# Side-chain substitutions in a minibinder against a Sphingomonas aldehyde-activating protein

This site on the aldehyde-activating protein from an unclassified Sphingomonas asks a binder to cover nonpolar surface while accommodating the polar groups around it. The target's Ile87, Phe93, Phe133, Phe139 and Leu143 are hydrophobic, whereas its loops at Gly68–Gln70 and Pro89–Gly92 present backbone groups, acidic side chains and proline rings.

Target sequence: MPFLLPIEGGCRCGRIRFRIDATPMMTMACHCRGCQQMSGSAFSLNVAVPSAALIVTQGEPVIGGLHGEQVRHHHCDHCKSWLFTRIEPDPGFANVRVGALDTPEPFAPFIETWTDEALPWAMTPARHRYPQFPPAEAFGPLLADYAATQAG

Starting 77-residue minibinder: DFEKELKKYLKSLSREEKEIFQFTYGVKQYKLKNLSKEEVFEVLEYFKKKGKKLLVKVIAIYLYEKFGDDSLKDALR

Predicted structure:
Amino acid sequence: MPFLLPIEGGCRCGRIRFRIDATPMMTMACHCRGCQQMSGSAFSLNVAVPSAALIVTQGEPVIGGLHGEQVRHHHCDHCKSWLFTRIEPDPGFANVRVGALDTPEPFAPFIETWTDEALPWAMTPARHRYPQFPPAEAFGPLLADYAATQAG
Amino acid sequence: DFEKELKKYLKSLSREEKEIFQFTYGVKQYKLKNLSKEEVFEVLEYFKKKGKKLLVKVIAIYLYEKFGDDSLKDALR
């Protein structure tokens, strides 16, 4: 089933609202220690979307969390919800926290990354697992496989 | 030379930045795989005009890795 667009989300306090005007490229649970620490959870659960399709409709996210000059984690300044990650210079995608979506149920993880750092009781039913981050050549076929599973 | 600039660029990346590179490169490698060298240069020029510096860098590396084209090493700086 195709996704109902737009996909909408926001922070816990409601001050930040956003929408996504495109179907997802990929869903991913990252088990790395950094994601555990930044999320306060066993993993971060993310959906990659075309960067131009992610539009803030209310409020102004602030940059927070751990980042370099390129990686911009966006948060609500009031409630501190971690909403999405933008990258400068823009690689054509942004990474949105599934937990920030109004309807998160369709966004089960398709891939798990950094399972070497995973809490063993927190594995997901994701179709693919990687001890670390997937090699570059894996992503084209993974994106195609993800799209095929969403078209059904 | 291109190989030295490539190693220098990759070494400068944080873990998270390297993951972004791997995802971006993998997507482009897959999308470009059936294009001629000349067609890949056209795609590079499209993103260059759009100011997409990371995509230009990724495609420059692809041109080097697949076709041995080292003419774009300044994109790695």
């Amino acid at each position: 089933m195709p996704f109902l667009l737009p996909i909408e989300g926001g922070c816990r306090c409601g001050r930040i609202r956003f929408r996504i005007d495109a179907t997802p490229m990929m869903t991913m649970a990252c088990h790395c220690r950094g994601c555990q620490q930044m999320s306060g959870s066993a993993f971060s659960l993310n959906v990659a979307v075309p960067s131009a399709a992610l539009i803030v409709t209310q409020g102004e996210p602030v940059i927070g969390g751990l980042h370099g000059e390129q990686v911009r984690h966006h948060h609500c300044d009031h409630c501190k919800s971690w909403l999405f990650t933008r990258i400068e210079p823009d690689p054509g995608f942004a990474n949105v926290r599934v937990g920030a979506l109004d309807t998160p149920e369709p966004f089960a993880p398709f891939i798990e990354t950094w399972t070497d750092e995973a809490l063993p009781w927190a594995m997901t039913p994701a179709r693919h697992r990687y001890p670390q981050f997937p090699p570059a050549e894996a992503f084209g076929p993974l994106l195609a496989d993800y799209a095929a599973t969403q078209a059904g | 030379d291109f190989e030295k600039e490539l190693k220098k660029y990759l070494k400068s990346l944080s873990r998270e930045e390297k993951e972004i590179f791997q995802f971006t490169y993998g997507v482009k490698q897959y999308k470009l795989k059936n294009l001629s060298k000349e067609e890949v240069f056209e795609v590079l020029e499209y993103f260059k005009k759009k100011g997409k510096k990371l995509l230009v860098k990724v495609i420059a590396i692809y041109l080097y890795e697949k076709f041995g084209d080292d003419s774009l090493k300044d994109a790695l700086r």

Every structure and ranking here is a computed prediction, based on how a model rates the interface, and nothing is measured. Each step applies substitutions to the parent sequence, the best binder so far, and they carry forward only if the variant ranks higher. Residues belong to the binder unless assigned to the target.

## Step 1: E17G, Q22K, K53E

Glu17 rests against target Gln70, and Lys53 against target Pro89. Gln22 contacts target Phe133 and hydrogen-bonds to the backbone of target Pro134. The variant ranks far lower. Gly17 and Glu53 only graze their partners, while Lys22 meets target Phe133 and Ala136 without the hydrogen bond. Glu53 may also be repelled by target Asp90, but no single cause is isolated.

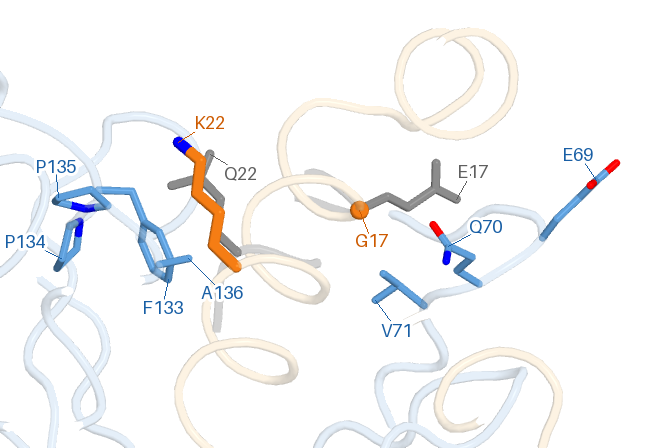
Q22K and E17G near target Gln70, Phe133 and Pro134, with old side chains gray, new ones orange and target residues blue. In every panel, a dashed line is a polar contact in that particular model; the text goes by what most predictions agree on, which may be fewer bonds.

## Step 2: Y25W, L54W, L55V

Tyr25 touches target Ala136, Leu54 covers target Pro89 and Pro91, and Leu55 shares the latter proline. This combination ranks far below the parent sequence. The contacts persist and Trp54 even reaches target Gln70, so they do not explain the drop. The bulky indole rings may fit poorly.

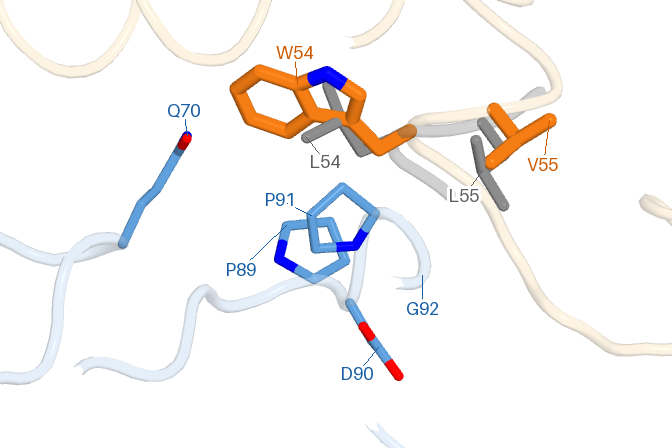
L54W and L55V beside target Gln70, Pro89 and Pro91.

## Step 3: Y25R, K53A, L55K

Tyr25, Lys53 and Leu55 lie against target Ala136, Pro89 and Pro91, respectively. A lower rank results. Arg25 and Ala53 keep their partners and Gln22 gains target Pro135, but Lys55 only brushes target Pro91 and Gly92, and Leu54 loses target Pro89. Thinner nonpolar cover over the prolines is a plausible cost.

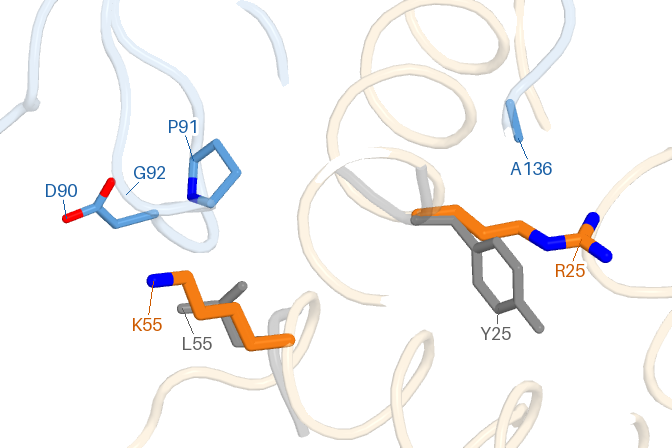
L55K and Y25R with target Pro91, Gly92 and Ala136.

## Step 4: E17G, Q29E, L32F, I59T

Glu17 contacts target Gln70, Gln29 skims target Ala136 and Glu137, and Leu32 and Ile59 have no lasting target contact. The variant ranks higher and becomes the parent sequence, with all four substitutions carried forward.

The new residues make marginal contact at most. The gain appears at Glu16, which now meets target Gly68 and hydrogen-bonds to the backbone of target Glu69 and Gln70. Meanwhile, Arg15 loses its salt bridge to target Glu117, Tyr30 leaves target Gly140, and Lys53 leaves target Pro89. Removing the side chain at position 17 may let Glu16 settle against the loop, although the credit belongs to the set.

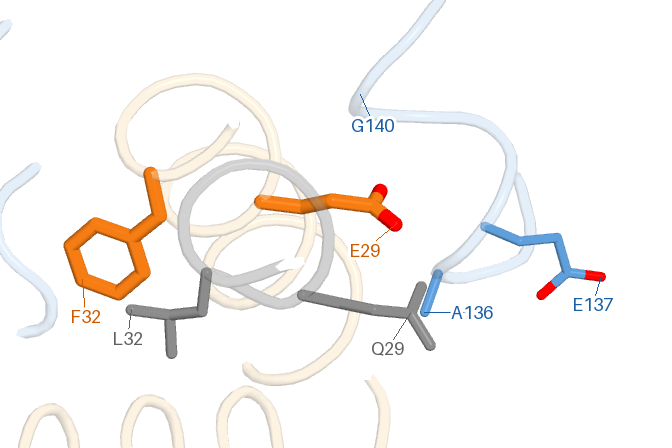
Q29E and L32F with target Ala136, Glu137 and Gly140.

## Step 5: Q22K, K52E, L55K

Gln22 lies along target Phe133–Ala136, Lys52 forms a salt bridge with target Asp90, and Leu55 covers target Pro91. The rank falls sharply, and the binder cannot be placed reliably. Likely liabilities are an acid facing target Asp90 and a charged residue replacing leucine on the proline ring.

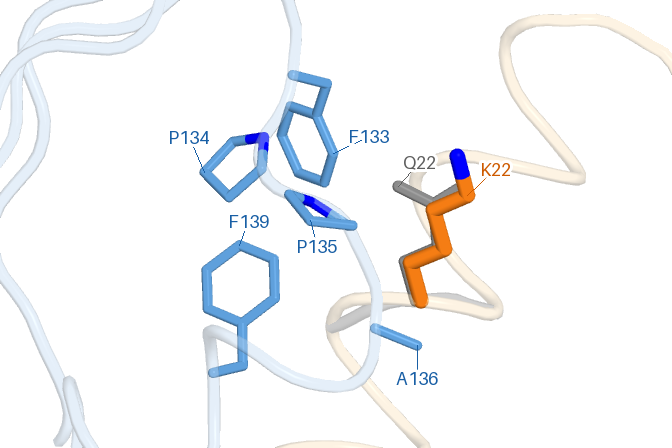
Q22K, overlaid on the parent pose, near target Phe133, Pro135 and Phe139.

## Step 6: E16Y, Q22D, Y30S, L54E

Glu16 hydrogen-bonds to the backbone of target Glu69–Val71, and Gln22 to that of target Pro134. Tyr30 contacts target Leu143 and Ala144, and Leu54 contacts target Pro91. This variant ranks far lower, with no dependable binding geometry. Tyrosine probably cannot reproduce the carboxylate's hydrogen bonds, while Ser30 and Glu54 offer less nonpolar surface.

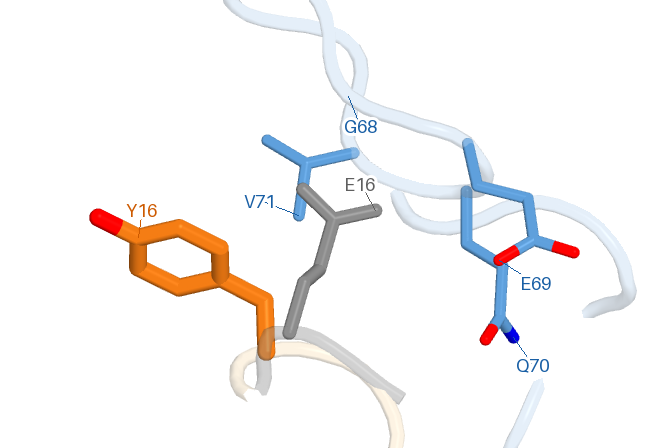
E16Y, overlaid on the parent pose, beside target Gly68–Val71.

## Step 7: R15H, E16N, E19F, K33R

Arg15 leans on target Trp114, Glu16 holds the target's Gly68–Val71 segment, and Glu19 hydrogen-bonds to target Trp114 while touching target Phe133. Lys33 has no regular partner. Together the substitutions rank far lower and leave the new contacts uncertain. Phenylalanine cannot replace the Glu19 hydrogen bond, and asparagine may be too short at position 16.

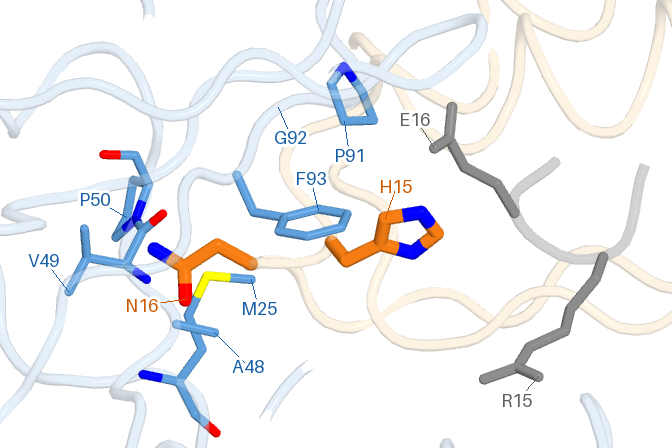
E16N and R15H, overlaid on the parent pose, with target Met25, Ala48, Pro91 and Phe93.

## Step 8: F21Y, Q22K, L54I

Phe21 makes no sustained target contact, Gln22 follows target Phe133–Ala136, and Leu54 touches target Pro91. The variant ranks far below the parent sequence, and its placement is unresolved. No contacts are available to explain this, though the added hydroxyl at position 21 could disturb the binder's own packing.

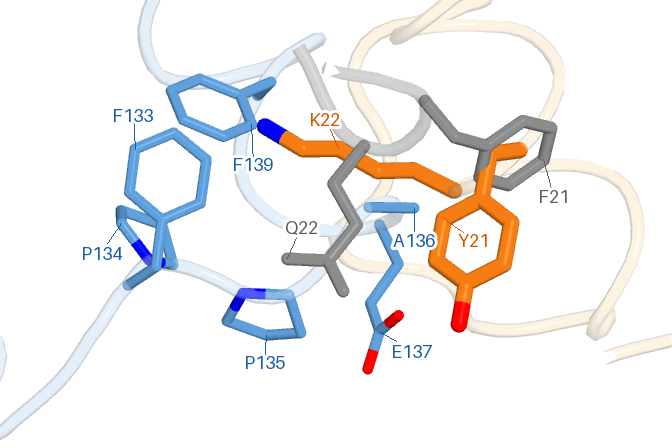
Q22K and F21Y, overlaid on the parent pose, near target Phe133–Glu137 and Phe139.

## Step 9: E16L, E19K, Y30Q

Glu16 and Glu19 hydrogen-bond to the target's Glu69–Val71 backbone and Trp114, respectively, while Tyr30 covers target Leu143 and Ala144. The result is a much lower rank without a trustworthy complex. Neither leucine nor lysine has a side-chain hydrogen-bond acceptor, so both polar attachments are probably lost.

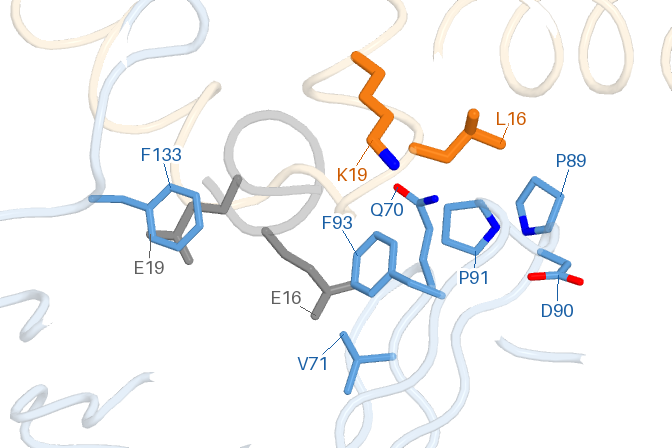
E16L and E19K, overlaid on the parent pose, with target Gln70, Val71, Phe93 and Phe133.

## Step 10: E19F, I20L, Y30I, L54M

Glu19 bonds to target Trp114, and Ile20 sits against target Gln70 and Ile87. Tyr30 meets target Leu143 and Ala144, and Leu54 meets target Pro91. This set ranks far lower, with an uncertain orientation. All the replacements are hydrophobic, which suggests that nonpolar character alone cannot stand in for shape and hydrogen bonding.

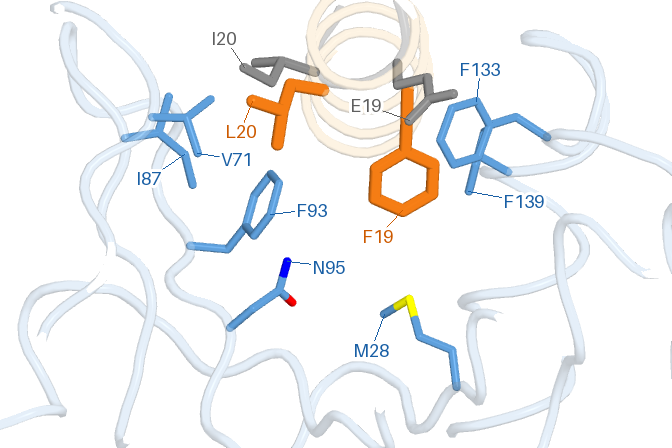
E19F and I20L among target Val71, Ile87, Phe93 and Phe133.

## Step 11: Q22L, F23V, Y25F, Y30N

Phe23 nestles among target Met26, Ala48, Phe93, Phe139 and Leu143. Gln22 bonds to target Pro134, Tyr25 grazes target Ala136, and Tyr30 covers target Leu143 and Ala144. The rank drops steeply, and no reliable arrangement emerges. Valine probably leaves much of the space around position 23 unfilled, although the other substitutions may contribute.

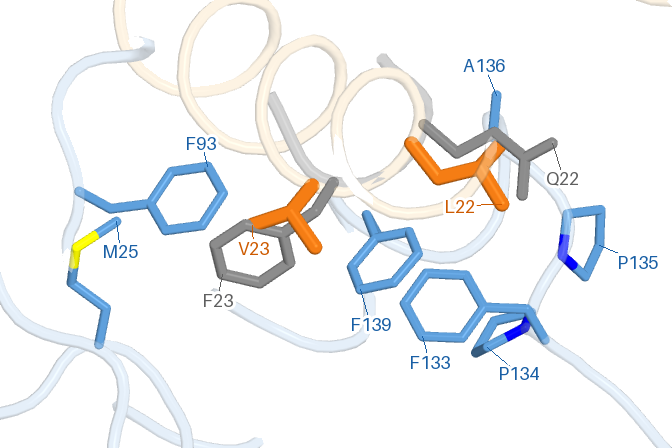
F23V and Q22L with target Met25, Phe93, Phe133 and Phe139.

## Step 12: Q22K, K28A, L54I

Gln22 touches target Phe133, Pro135 and Ala136 and bonds to the backbone of target Pro134. Lys28 has no persistent target contact, and Leu54 rests on target Pro91. This variant ranks higher, so all three substitutions enter the parent sequence.

Lys22 gives up the hydrogen bond but adds target Phe139, plausibly through its long methylene chain. Ile54 spans target Pro89 and Pro91. Step 8 makes the same two substitutions in the same parent sequence, so the opposite outcomes trace to F21Y being harmful, K28A being helpful, or both.

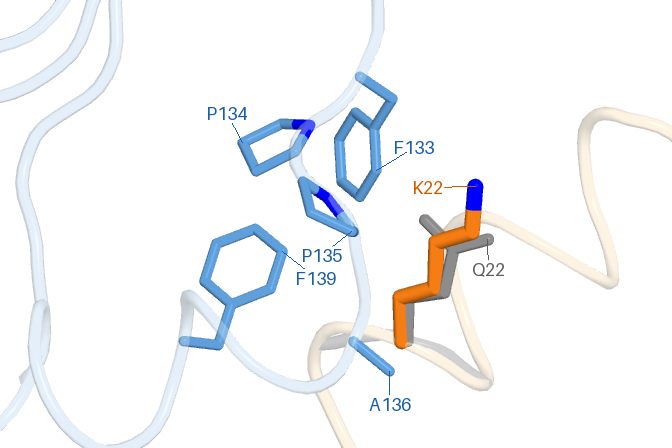
Q22K beside target Phe133–Ala136 and Phe139.

## Step 13: E16D, E19Q, F23L, E29L

Glu16 and Glu19 bond to the target's Glu69–Val71 backbone and Trp114, Phe23 sits by target Phe93 and Phe139, and Glu29 skims target Ala136, Glu137 and Gly140. The variant ranks far lower and cannot be positioned with confidence. Even conservative changes may be costly here, since aspartate shortens the reach, glutamine removes a charge and leucine lacks the aromatic face.

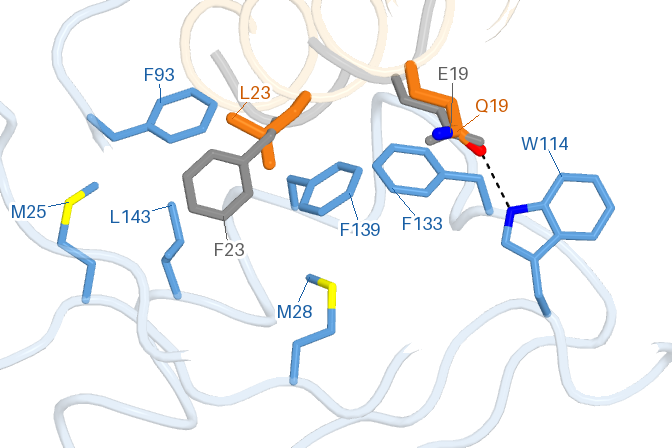
F23L and E19Q with target Phe93, Trp114, Phe139 and Leu143.

## Step 14: D1S, K18L, D74E

Asp1 and Asp74 lie in loops and Lys18 in helix 2, all without stable target contacts. The rank is essentially unchanged, and the parent sequence is retained. The replacements also stay clear of the target, which probably accounts for the neutral result.

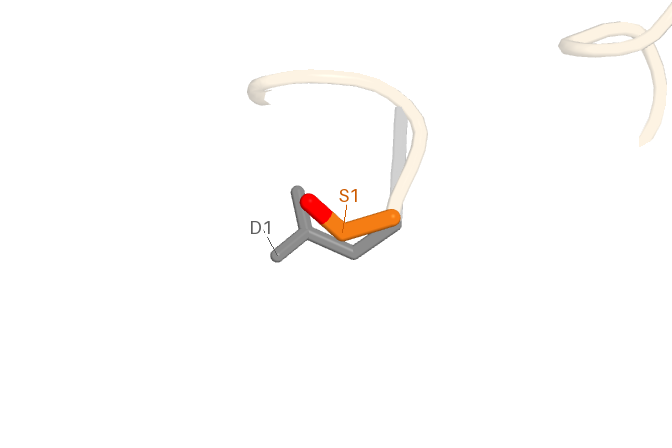
D1S, with no target residue close enough to be drawn.

## Step 15: G17Q, I54L, L55Y

Gly17 lightly touches target Gln70, Ile54 covers target Pro89 and Pro91, and Leu55 adjoins target Pro91. The variant ranks lower. Tyr55 keeps that contact and adds a hydrogen bond to the proline's backbone, but Leu54 only grazes it, and Gln17 brushes target Glu69 and Gln70.

Ile20 and Thr24 lose target Pro91, and Lys52 loses its salt bridge. This loosening around the loop appears to outweigh the new bond and the contacts gained by Phe23 with target Met25 and by Tyr25 with target Ala136.

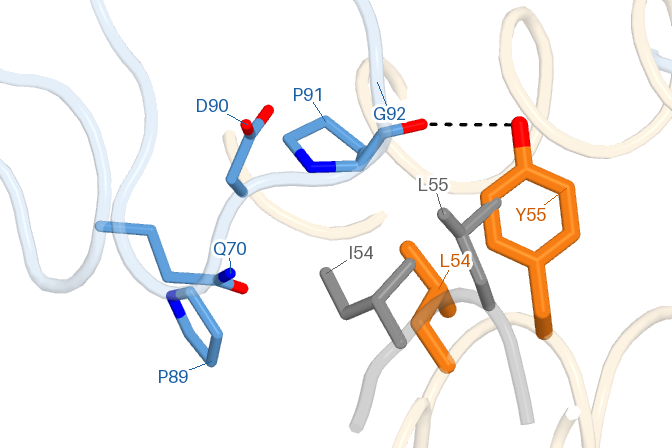
L55Y and I54L beside target Gln70 and Pro89–Gly92.

## Step 16: E16S, I20W, V27A

Glu16 holds target Gly68–Val71, Ile20 contacts target Gln70, Ile87 and Pro91, and Val27 meets target Met25 and Leu143. A far lower rank follows. Ser16 loses the backbone hydrogen bonds, and Ala27 scarcely reaches target Leu143. Trp20 contacts target Ile87, Phe93 and Asn95, and Thr24 gains target Phe93, but Lys52 and Leu55 release target Asp90 and Pro91. The small residues probably fall short, while tryptophan may shift the binder.

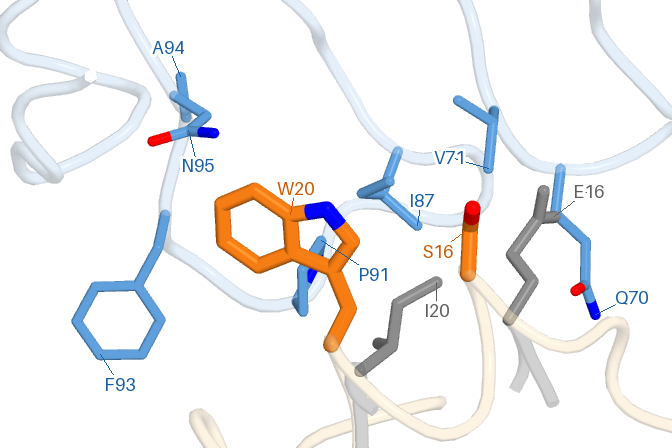
I20W and E16S with target Val71, Ile87, Phe93 and Asn95.

## Step 17: E19I, I20L, E29R

Glu19 engages target Trp114 and Phe133, Ile20 fits against target Gln70, Ile87 and Pro91, and Glu29 borders target Glu137. The substitutions rank far below the parent sequence, with no well-defined interface. As in step 10, a nonpolar residue at position 19 accompanies Leu20, so the missing hydrogen-bond acceptor and the altered branching are both suspects.

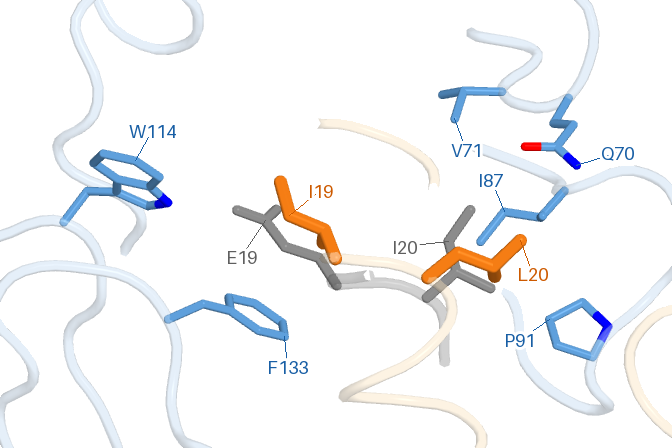
I20L and E19I near target Ile87, Pro91, Trp114 and Phe133.

## Step 18: R15Q, G26S, E29Q

Arg15 rests on target Trp114, Gly26 lightly touches target Ala136, Phe139, Gly140 and Leu143, and Glu29 skirts the same target helix. The variant ranks far lower, and its binding mode is uncertain. Even serine may crowd the approach at position 26, and glutamine lacks the cationic group that can favor an indole ring.

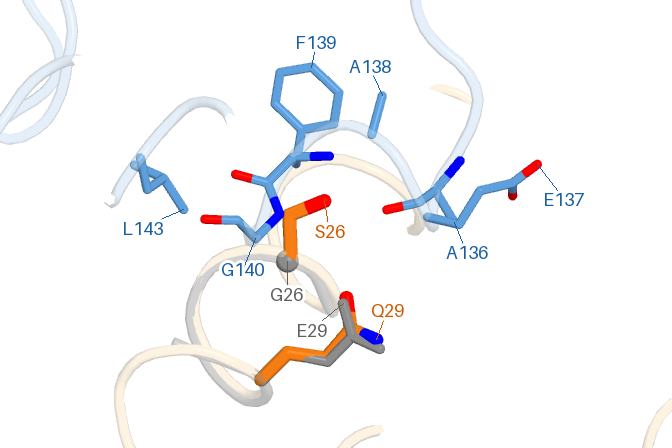
G26S and E29Q, overlaid on the parent pose, along target Ala136–Gly140 and Leu143.

## The resulting design

The best design combines E17G, Q29E, L32F and I59T from step 4 with Q22K, K28A and L54I from step 12. It ranks far higher than the start, and its interface is predicted with confidence.

Final sequence: DFEKELKKYLKSLSREGKEIFKFTYGVAEYKFKNLSKEEVFEVLEYFKKKGKKILVKVTAIYLYEKFGDDSLKDALR

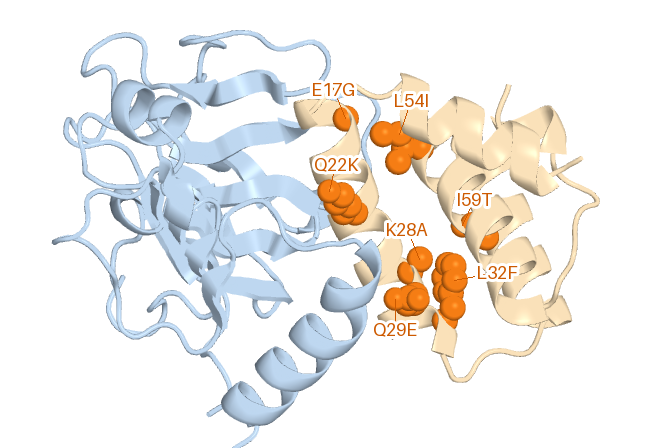
The final complex, with the target pale blue, the binder pale orange and side chains that differ from the start as orange spheres.

## What this target wants from a binder

The predictions favor a helix with a fitted hydrophobic face, although grouped substitutions make each positional preference an inference. Aromatic Phe23 occupies the patch around target Phe93 and Phe139, flanked by branched Ile20 and Val27, while Tyr30 covers target Leu143 and Ala144. At the polar end, they favor glutamate at position 16 for the target's Glu69–Val71 backbone, with Glu19 and Arg15 engaging target Trp114. Glycine suits positions 17 and 26, and lysine at 22 is favored only in some combinations.

At the target's Pro89–Pro91 loop, the predictions favor Thr24, aliphatic Ile54 and Leu55, and a positive charge at position 52 opposite target Asp90. They disfavor combinations that replace Glu16 or Glu19, shrink Phe23 or Tyr30, reshape Ile20, or put charged or bulky aromatic side chains at positions 54 and 55.